# Editing a minibinder against bacteriohemerythrin

The target was bacteriohemerythrin from Rhodoferax sp.

Target sequence: MKDHHFGRYEERRWRPIVWTSELEVGVETIDKAHRELIELYNAVREASQLKDRAWTGVLLERLGNATAAHFEEEEMLMSGINYAQAPDHKEEHRKLLDEFAHQVDEWRDRHDSAELLCRFLYAWLHAHVAAMDSNLARLINDRLASGGGE

Starting binder sequence: RRERDEELKREYAEKMKKIFKRILSVRKELLEEFGERVGLGLVGDVKELYERLKNGDASVEKYERVLEIMEDVLDFLEMRLEYRESRR

Backbone model:
């Protein structure tokens, strides 16, 4: 993937996150929410490339709200199965939301470039989705199948 | 036997070690030179992904994917540092 053939193009500046089945964790509601967050990120990227700051701001607010709501849902699922590492995951969610808010403020108030913001969002969202443990997803599915949740 | 896969995993793990060390170094520089606390959640996610590989029997493909994520995190942090240096 680290290829010296990209030449003079700056193809990495505005990378979309490409949804693949390898990002799926096997819990339908979580996978759907992750896909929706990724679609919102890709919309932010597009608005930023068009230099539409007002629209970028609207989309960032939507992404932040959707992410917070999704984290609450994940936390409810973890509570429903008495997941032992739930406190660690809750703290991770808090840190991710704090970092998101900080980077948006830097972009808005200190005039950071839109590219810097999008590079953060790419790494931030992609790492979180990839860090979701397939074992946690399996435990959630096991408890839902046995009638533990709603 | 899985000699080829184990060799690739060792190569990827060595690259991950170097990248993670660089990630920590850049984050430290951002904090000490510019007072910026950045990457706390990102570095935590990267560390968790890396530790999971060491403790599991993950595929070569999984190693490659984690390495790419770590490279993306480093890319962001280096770009952030460059941005701060240019603004002084």
């Amino acid at each position: 993937m680290k290829d010296h053939h990209f030449g003079r193009y700056e193809e990495r500046r505005w990378r979309p996150i490409v949804w693949t089945s390898e990002l799926e964790v096997g819990v339908e509601t979580i996978d759907k929410a992750h896909r929706e967050l990724i679609e919102l990120y890709n919309a932010v990227r597009e608005a930023s490339q068009l230099k539409d700051r007002a629209w970028t701001g609207v989309l960032l607010e939507r992404l932040g709200n959707a992410t917070a709501a999704h984290f609450e849902e994940e936390e409810m699922l973890m509570s429903g199965i008495n997941y032992a590492q739930a406190p660690d995951h809750k703290e991770e969610h808090r840190k991710l939301l704090d970092e998101f808010a900080h980077q948006v403020d830097e972009w808005r108030d200190r005039h950071d470039s839109a590219e810097l913001l999008c590079r953060f969002l790419y790494a931030w969202l992609h790492a979180h989705v990839a860090a979701m443990d397939s074992n946690l997803a399996r435990l959630i599915n096991d408890r839902l199948a046995s009638g533990g949740g709603e | 036997r899985r000699e080829r896969d184990e060799e690739l995993k060792r190569e990827y793990a060595e690259k991950m070690k170097k990248i993670f060390k660089r990630i920590l170094s850049v984050r430290k520089e951002l904090l000490e030179e510019f007072g910026e606390r950045v990457g706390l959640g990102l570095v935590g996610d990267v560390k968790e992904l890396y530790e999971r590989l060491k403790n599991g029997d993950a595929s070569v493909e999984k190693y490659e994917r984690v390495l790419e994520i770590m490279e993306d995190v480093l890319d962001f942090l280096e770009m952030r540092l460059e941005y701060r240096e240019s603004r002084r």

All structures and changes in binding described here were predicted by computation, and none was measured.

## Glu36Leu, Val38Leu and Asp72Tyr

In the starting binder, loop residue Glu36 grazed target His102 and Gln103, and Val38 grazed the latter. Binder Asp72, in helix 3, formed salt bridges with target Arg12 and Arg15 and lay against Tyr122. With all three replaced, computed binding went down sharply.

Leu36 made no lasting contact, Leu38 met target Glu99, and Tyr72 hydrogen-bonded to target Tyr122 while touching Ala123 and His126. The salt bridges disappeared, as did backbone hydrogen bonds from binder Leu40 and Gly41 to target Glu99. No single edit could be blamed.

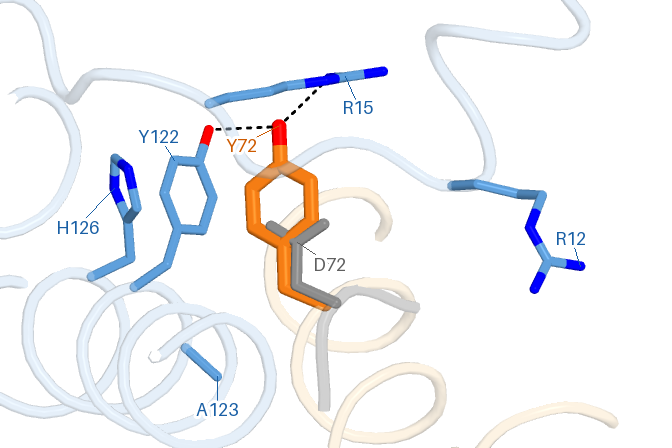
Asp72Tyr near target Arg12, Arg15, Tyr122 and His126, with the old side chain gray, the new one orange and target residues blue. In every panel, a dashed line is a polar contact in that particular model; the text counts only contacts that most of the models share.

## Leu42Lys, Ile69Leu and Phe76Leu

Binder Leu42, in helix 2, rested against target Phe120, Ala123 and Trp124. In helix 3, Ile69 touched target Ala127, and Phe76 covered target Leu116, Arg119 and Phe120. Computed binding went far down for this candidate.

The binder could not be placed reliably. Burying a charged lysine among nonpolar residues was a plausible cause, although the other edits may have contributed.

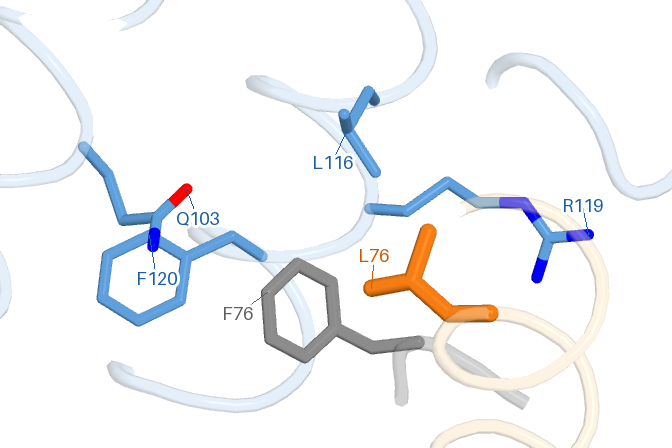
Phe76Leu, superimposed on the earlier pose, with target Leu116, Arg119 and Phe120.

## Gly41Glu and Asp72Trp

The backbone of binder Gly41, in helix 2, hydrogen-bonded to target Glu99, while Asp72 paired with target Arg12 and Arg15. Replacing both sent computed binding down steeply.

No dependable model of the complex emerged. The new glutamate may have repelled target Glu99, or the tryptophan may have been too bulky.

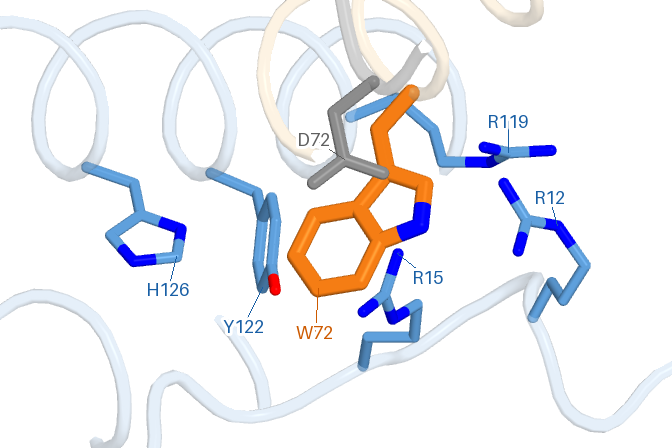
Asp72Trp, superimposed on the earlier pose, with target Arg12, Arg15 and Tyr122.

## Glu68Tyr

Binder Glu68, in helix 3, had no persistent partner on the target. With tyrosine there, computed binding went down.

The ring found no partner either, but the binder shifted, breaking the salt bridges from Asp72 to target Arg12 and from Arg80 to target Asp112. An edit without direct contacts could apparently still disturb the interface.

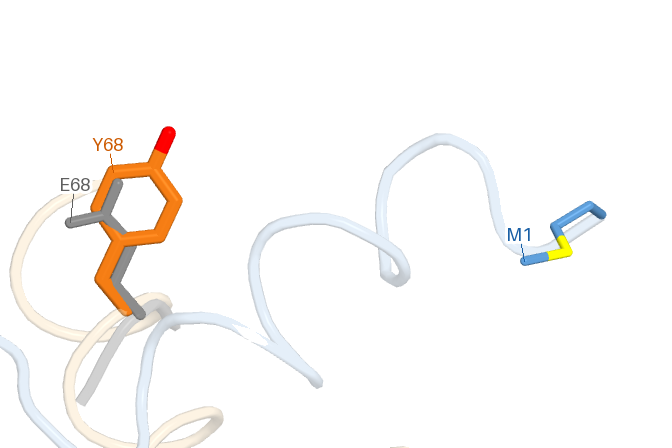
Glu68Tyr with target Met1.

## Arg52Tyr and Met79Trp

Binder Arg52, in helix 2, hydrogen-bonded to the backbone of target Ala131 and touched Asp133. Binder Met79, in helix 3, lay against target Glu115, Leu116 and Arg119. When both became aromatic, computed binding went down.

Tyr52 lost hold of the target, while Trp79 kept methionine's neighbors. The salt bridges to target Arg12 from binder Asp72 and to target Asp112 from binder Arg80 again broke, so the rings seemingly cost polar contacts for little return.

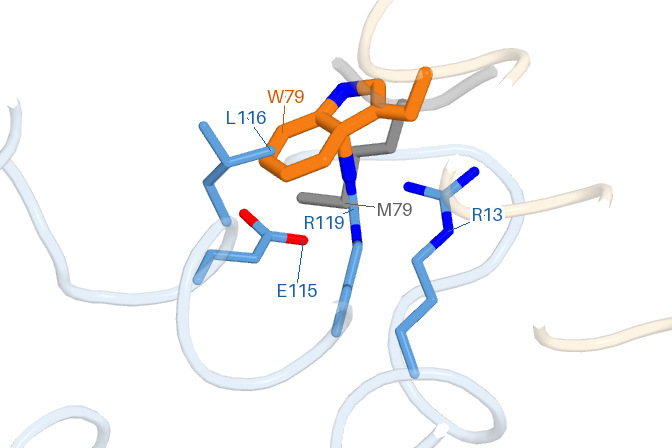
Met79Trp with target Glu115, Leu116 and Arg119.

## Asp72Ala and Arg87Lys

This candidate replaced binder Asp72, the partner of target Arg12 and Arg15, and binder Arg87, which hydrogen-bonded from helix 3 to the backbone of target Arg110. Computed binding stayed about level, and the starting design remained the running best.

Ala72 sat against target Tyr122 and Ala123, and Lys87 made no lasting contact. New hydrogen bonds from binder Arg65 to target His126 and from binder Glu68 to target Tyr122 may have offset the losses. The salt bridges at position 72 thus appeared replaceable.

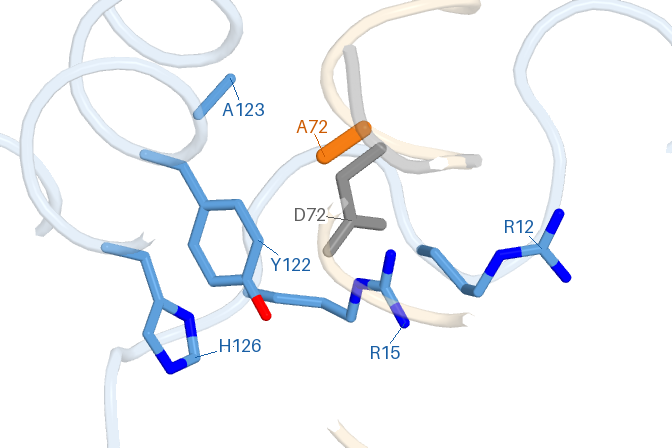
Asp72Ala with target Arg12, Arg15, Tyr122 and Ala123.

## Glu36Tyr

Glu36, in the binder's loop, only brushed target His102 and Gln103. Tyrosine in its place brought computed binding down.

Tyr36 hydrogen-bonded to target Gln103, but binder Arg80 lost its salt bridge with target Asp112. That loss may have outweighed the local gain.

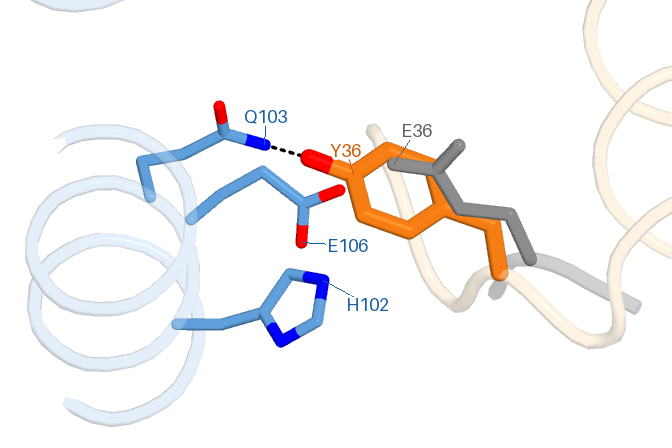
Glu36Tyr with target His102, Gln103 and Glu106.

## Phe76Trp and Arg80Tyr

Binder Phe76 covered target Leu116, Arg119 and Phe120, and Arg80, one helical turn along, formed salt bridges with target Glu106 and Asp112. Computed binding went up with the paired edits, making this candidate the running best.

Trp76 kept the old ring's partners and also reached target Gln103. Tyr80 hydrogen-bonded to target His102 and leaned on Leu116. Broader aromatic coverage of this patch probably repaid the lost salt bridges, though neither edit was tested alone.

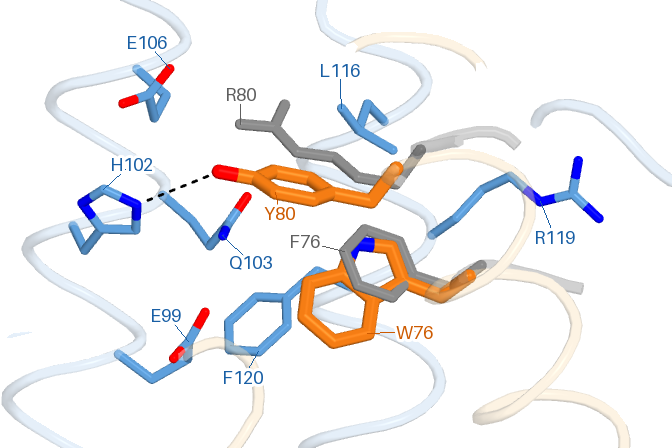
Phe76Trp and Arg80Tyr with target His102, Gln103, Leu116, Arg119 and Phe120.

## Met79Ala

In the new running best, Met79 still touched target Glu115, Leu116 and Arg119. On trimming it to alanine, computed binding went up, and the edit was carried forward.

Ala79 touched only target Arg119. Elsewhere, binder Gly41 regained a backbone hydrogen bond to target Glu99, binder Leu49 reached target Ala127, and binder Lys62 hydrogen-bonded to the backbone of target Ala130. The smaller side chain may have let the helices seat more snugly.

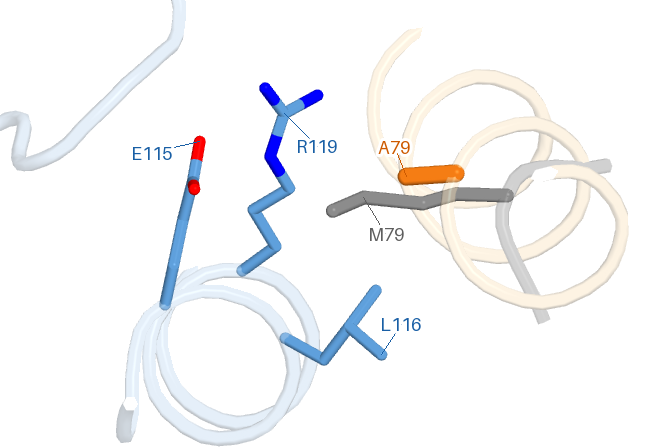
Met79Ala with target Glu115, Leu116 and Arg119.

## Lys62Tyr

Binder Lys62, in helix 3, donated a hydrogen bond to the backbone of target Ala130. Exchanging it for tyrosine drove computed binding far down.

Tyr62 did not engage the target, and contacts from binder Leu49 to target Ala127 and from binder Arg65 to target Ala130 vanished. A flexible lysine could probably reach a carbonyl that the rigid ring could not.

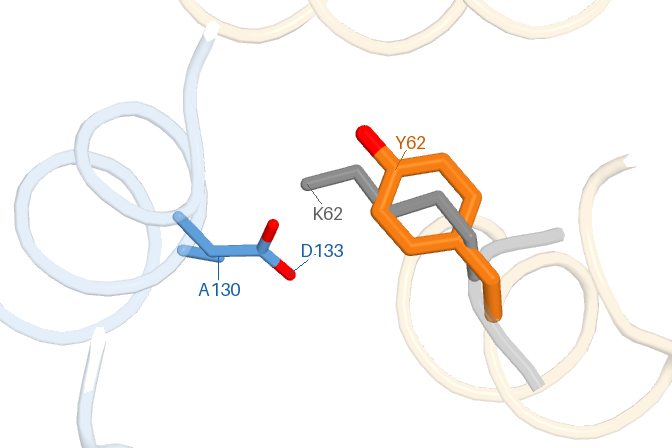
Lys62Tyr with target Ala130 and Asp133.

## Leu49Ile, Glu71Leu and Asp75Ala

Binder Leu49, in helix 2, spanned target Ala127, Ala130 and Ala131. In helix 3, Glu71 formed a salt bridge with target Arg12, which binder Asp75 also touched. The triple edit took computed binding down by a large margin.

The binder moved, leaving Ile49 against only target Ala131, Leu71 without a partner and Ala75 against target Tyr9. Poorer coverage of the alanines and removal of the acids were both plausible causes.

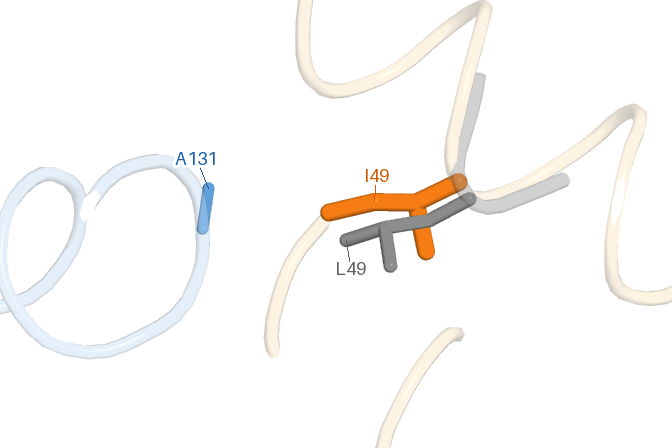
Leu49Ile with target Ala131, the old binder superimposed on the new pose.

## Gly41Val and Lys62Tyr

Binder Gly41 and Lys62 hydrogen-bonded to target Glu99 and Ala130, respectively. With both edited, computed binding went down sharply.

Val41 nestled against target Glu92, Lys95 and Leu96, whereas Tyr62 again found no partner. Lys62Tyr had caused a large drop alone and probably sufficed here.

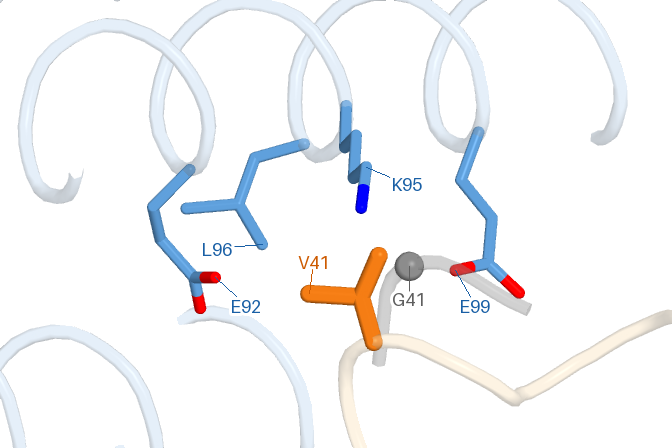
Gly41Val with target Glu92, Lys95, Leu96 and Glu99.

## Leu40Phe, Asp45Lys and Arg87Ala

In the binder's helix 2, Leu40 grazed target Glu99, and Asp45 touched target Leu96 near the similarly negative Glu92. Binder Arg87 only brushed target Arg110 and Asp112. Computed binding went up, and all three edits entered the running best.

Lys45 formed a salt bridge with target Glu92 and lay along Leu96 and Ala127. The backbone of Phe40 hydrogen-bonded to target Glu99, while Ala87 made no lasting contact. Turning repulsion into attraction was a likely contribution, but no candidate isolated it.

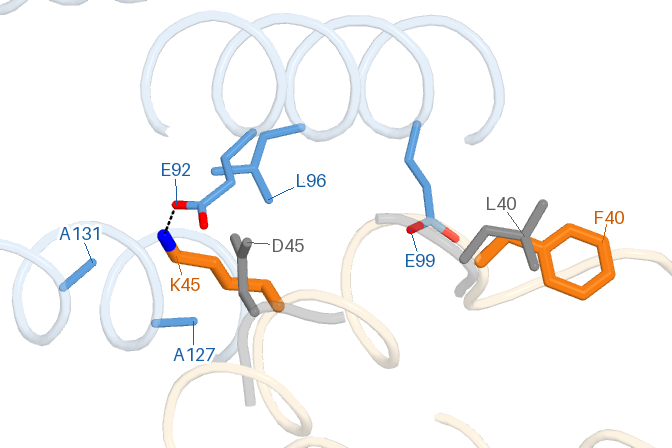
Asp45Lys and Leu40Phe with target Glu92, Leu96, Glu99 and Ala127.

## Glu64Arg

Binder Glu64, in helix 3, had no regular contact with the target. Reversing its charge left computed binding essentially unchanged, and the edit was not kept.

Arg64 was equally unengaged, suggesting that charge mattered little here.

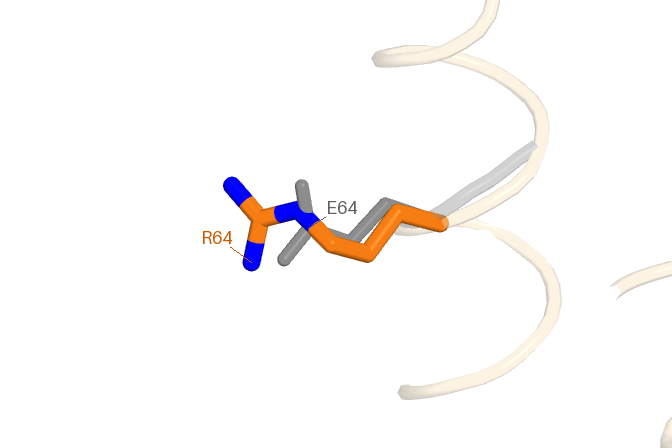
Glu64Arg, with no target residue near enough to draw.

## Ile69Asp

Binder Ile69 rested against target His126 and Ala127. With aspartate substituted, computed binding went far down.

The binder's placement became uncertain. A carboxylate is costly to remove from water and probably could not replace isoleucine's nonpolar bulk.

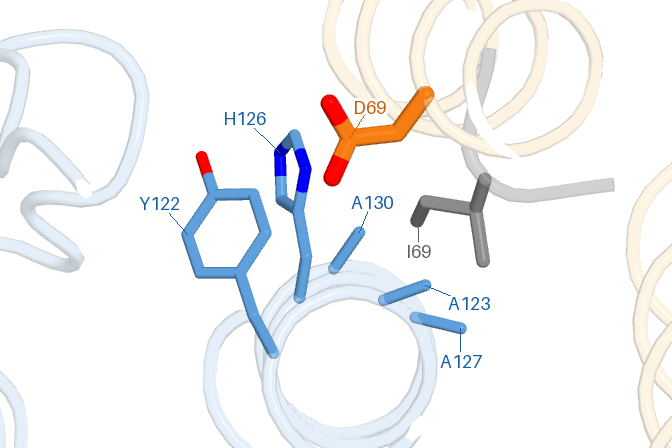
Ile69Asp with target Ala123, His126 and Ala127.

## Lys62Tyr, Ile69Thr and Tyr80Asp

Binder Lys62 bonded to target Ala130, Ile69 touched target His126 and Ala127, and Tyr80 now hydrogen-bonded to target Glu106 while leaning on Leu116. Together, the edits sent computed binding down steeply.

The modelled complex was too uncertain to assign contacts. Lys62Tyr had already been harmful alone, so the share of the other edits was unclear.

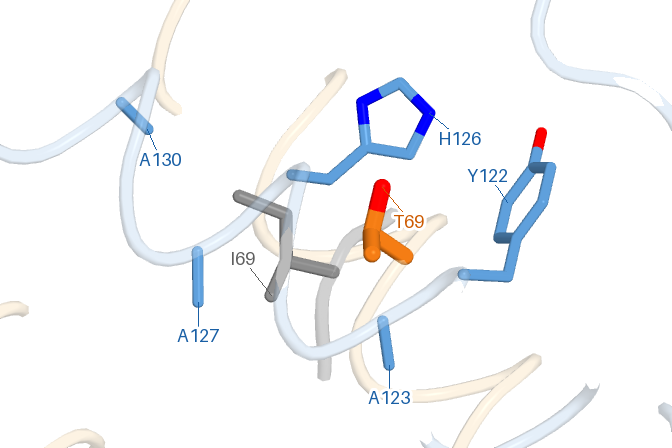
Ile69Thr, superimposed on the earlier pose, with target His126, Ala127 and Ala130.

## Gly41Val and Gly44Glu

Binder Gly41 bonded through its backbone to target Glu99, while Gly44, also in helix 2, had no stable partner. Computed binding held roughly steady, and neither edit was retained.

Val41 again met target Glu92, Lys95 and Leu96, and Glu44 stayed free. The added packing may have balanced the loss of backbone hydrogen bonds from binder Phe40 and Leu42 to target Glu99.

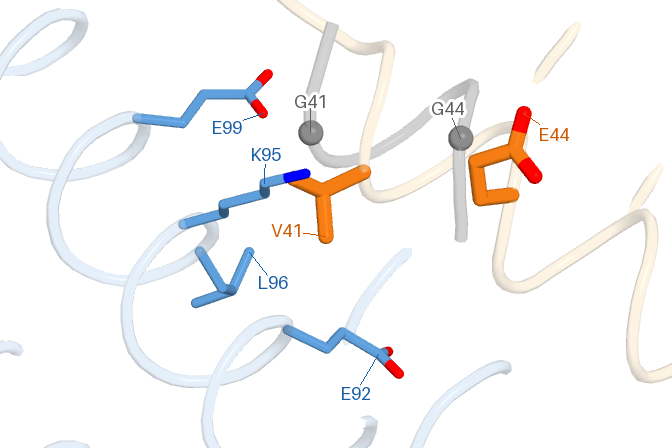
Gly41Val and Gly44Glu with target Glu92, Lys95, Leu96 and Glu99.

## Ile69Thr

This candidate changed only binder Ile69, the neighbor of target His126 and Ala127. Computed binding went down by a large margin.

No trustworthy arrangement of the complex was found. Threonine is branched like isoleucine but smaller and polar, so the site seemed to need a close hydrophobic fit, beyond mere absence of charge.

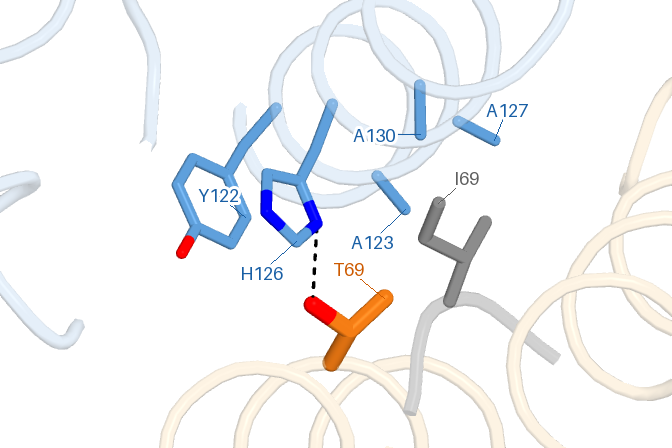
Ile69Thr with target Ala123, His126 and Ala127.

## Lys45Phe

Binder Lys45 paired with target Glu92 and lay along Leu96 and Ala127. With phenylalanine there, computed binding was about the same, and lysine was kept.

Phe45 contacted target Glu92, Leu96, Ala127, His128 and Ala131. Wider packing apparently made up for the missing salt bridge.

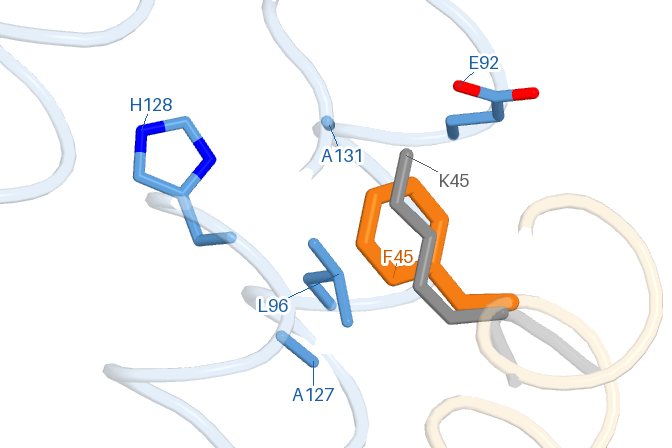
Lys45Phe with target Glu92, Leu96, Ala127, His128 and Ala131.

## The final design and what the target wanted

The overall best design carried Leu40Phe, Asp45Lys, Phe76Trp, Met79Ala, Arg80Tyr and Arg87Ala. Its computed binding was far above that of the start, and its interface was predicted with confidence.

Final binder sequence: RRERDEELKREYAEKMKKIFKRILSVRKELLEEFGERVGFGLVGKVKELYERLKNGDASVEKYERVLEIMEDVLDWLEAYLEYRESAR

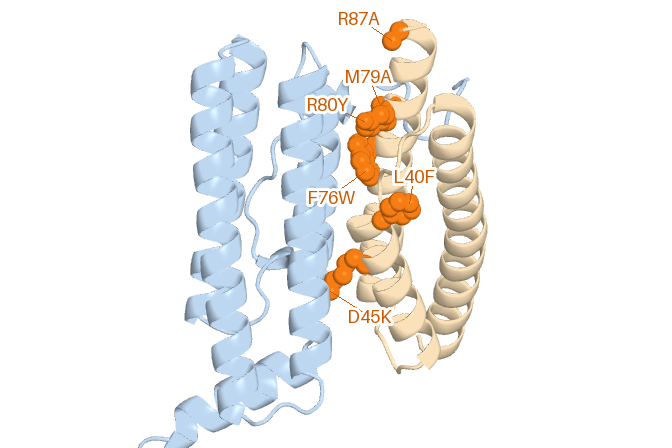
The final complex, with the target pale blue, the binder pale orange and side chains that differ from the start as orange spheres.

The predictions favored a hydrophobic center, with binder Leu42 against target Phe120, Ala123 and Trp124, binder Leu49 over target Ala127, Ala130 and Ala131, and binder Ile69 against target His126 and Ala127. Around target Leu116, Arg119 and Phe120, they preferred the binder's aromatic pair Trp76 and Tyr80, with a small residue at position 79.

The favored polar contacts ran from the backbone of binder residues 39 to 42 to target Glu99, and from binder Lys62 to the backbone of target Ala130. Beside target Glu92, lysine and phenylalanine served about equally at binder position 45.

The predictions argued most clearly against small polar residues at binder position 69 and tyrosine at 62, and less strongly against tyrosine at 36 or 68. Lysine at 42 and large rings at 72 also looked worth avoiding, although they were tried only alongside other edits.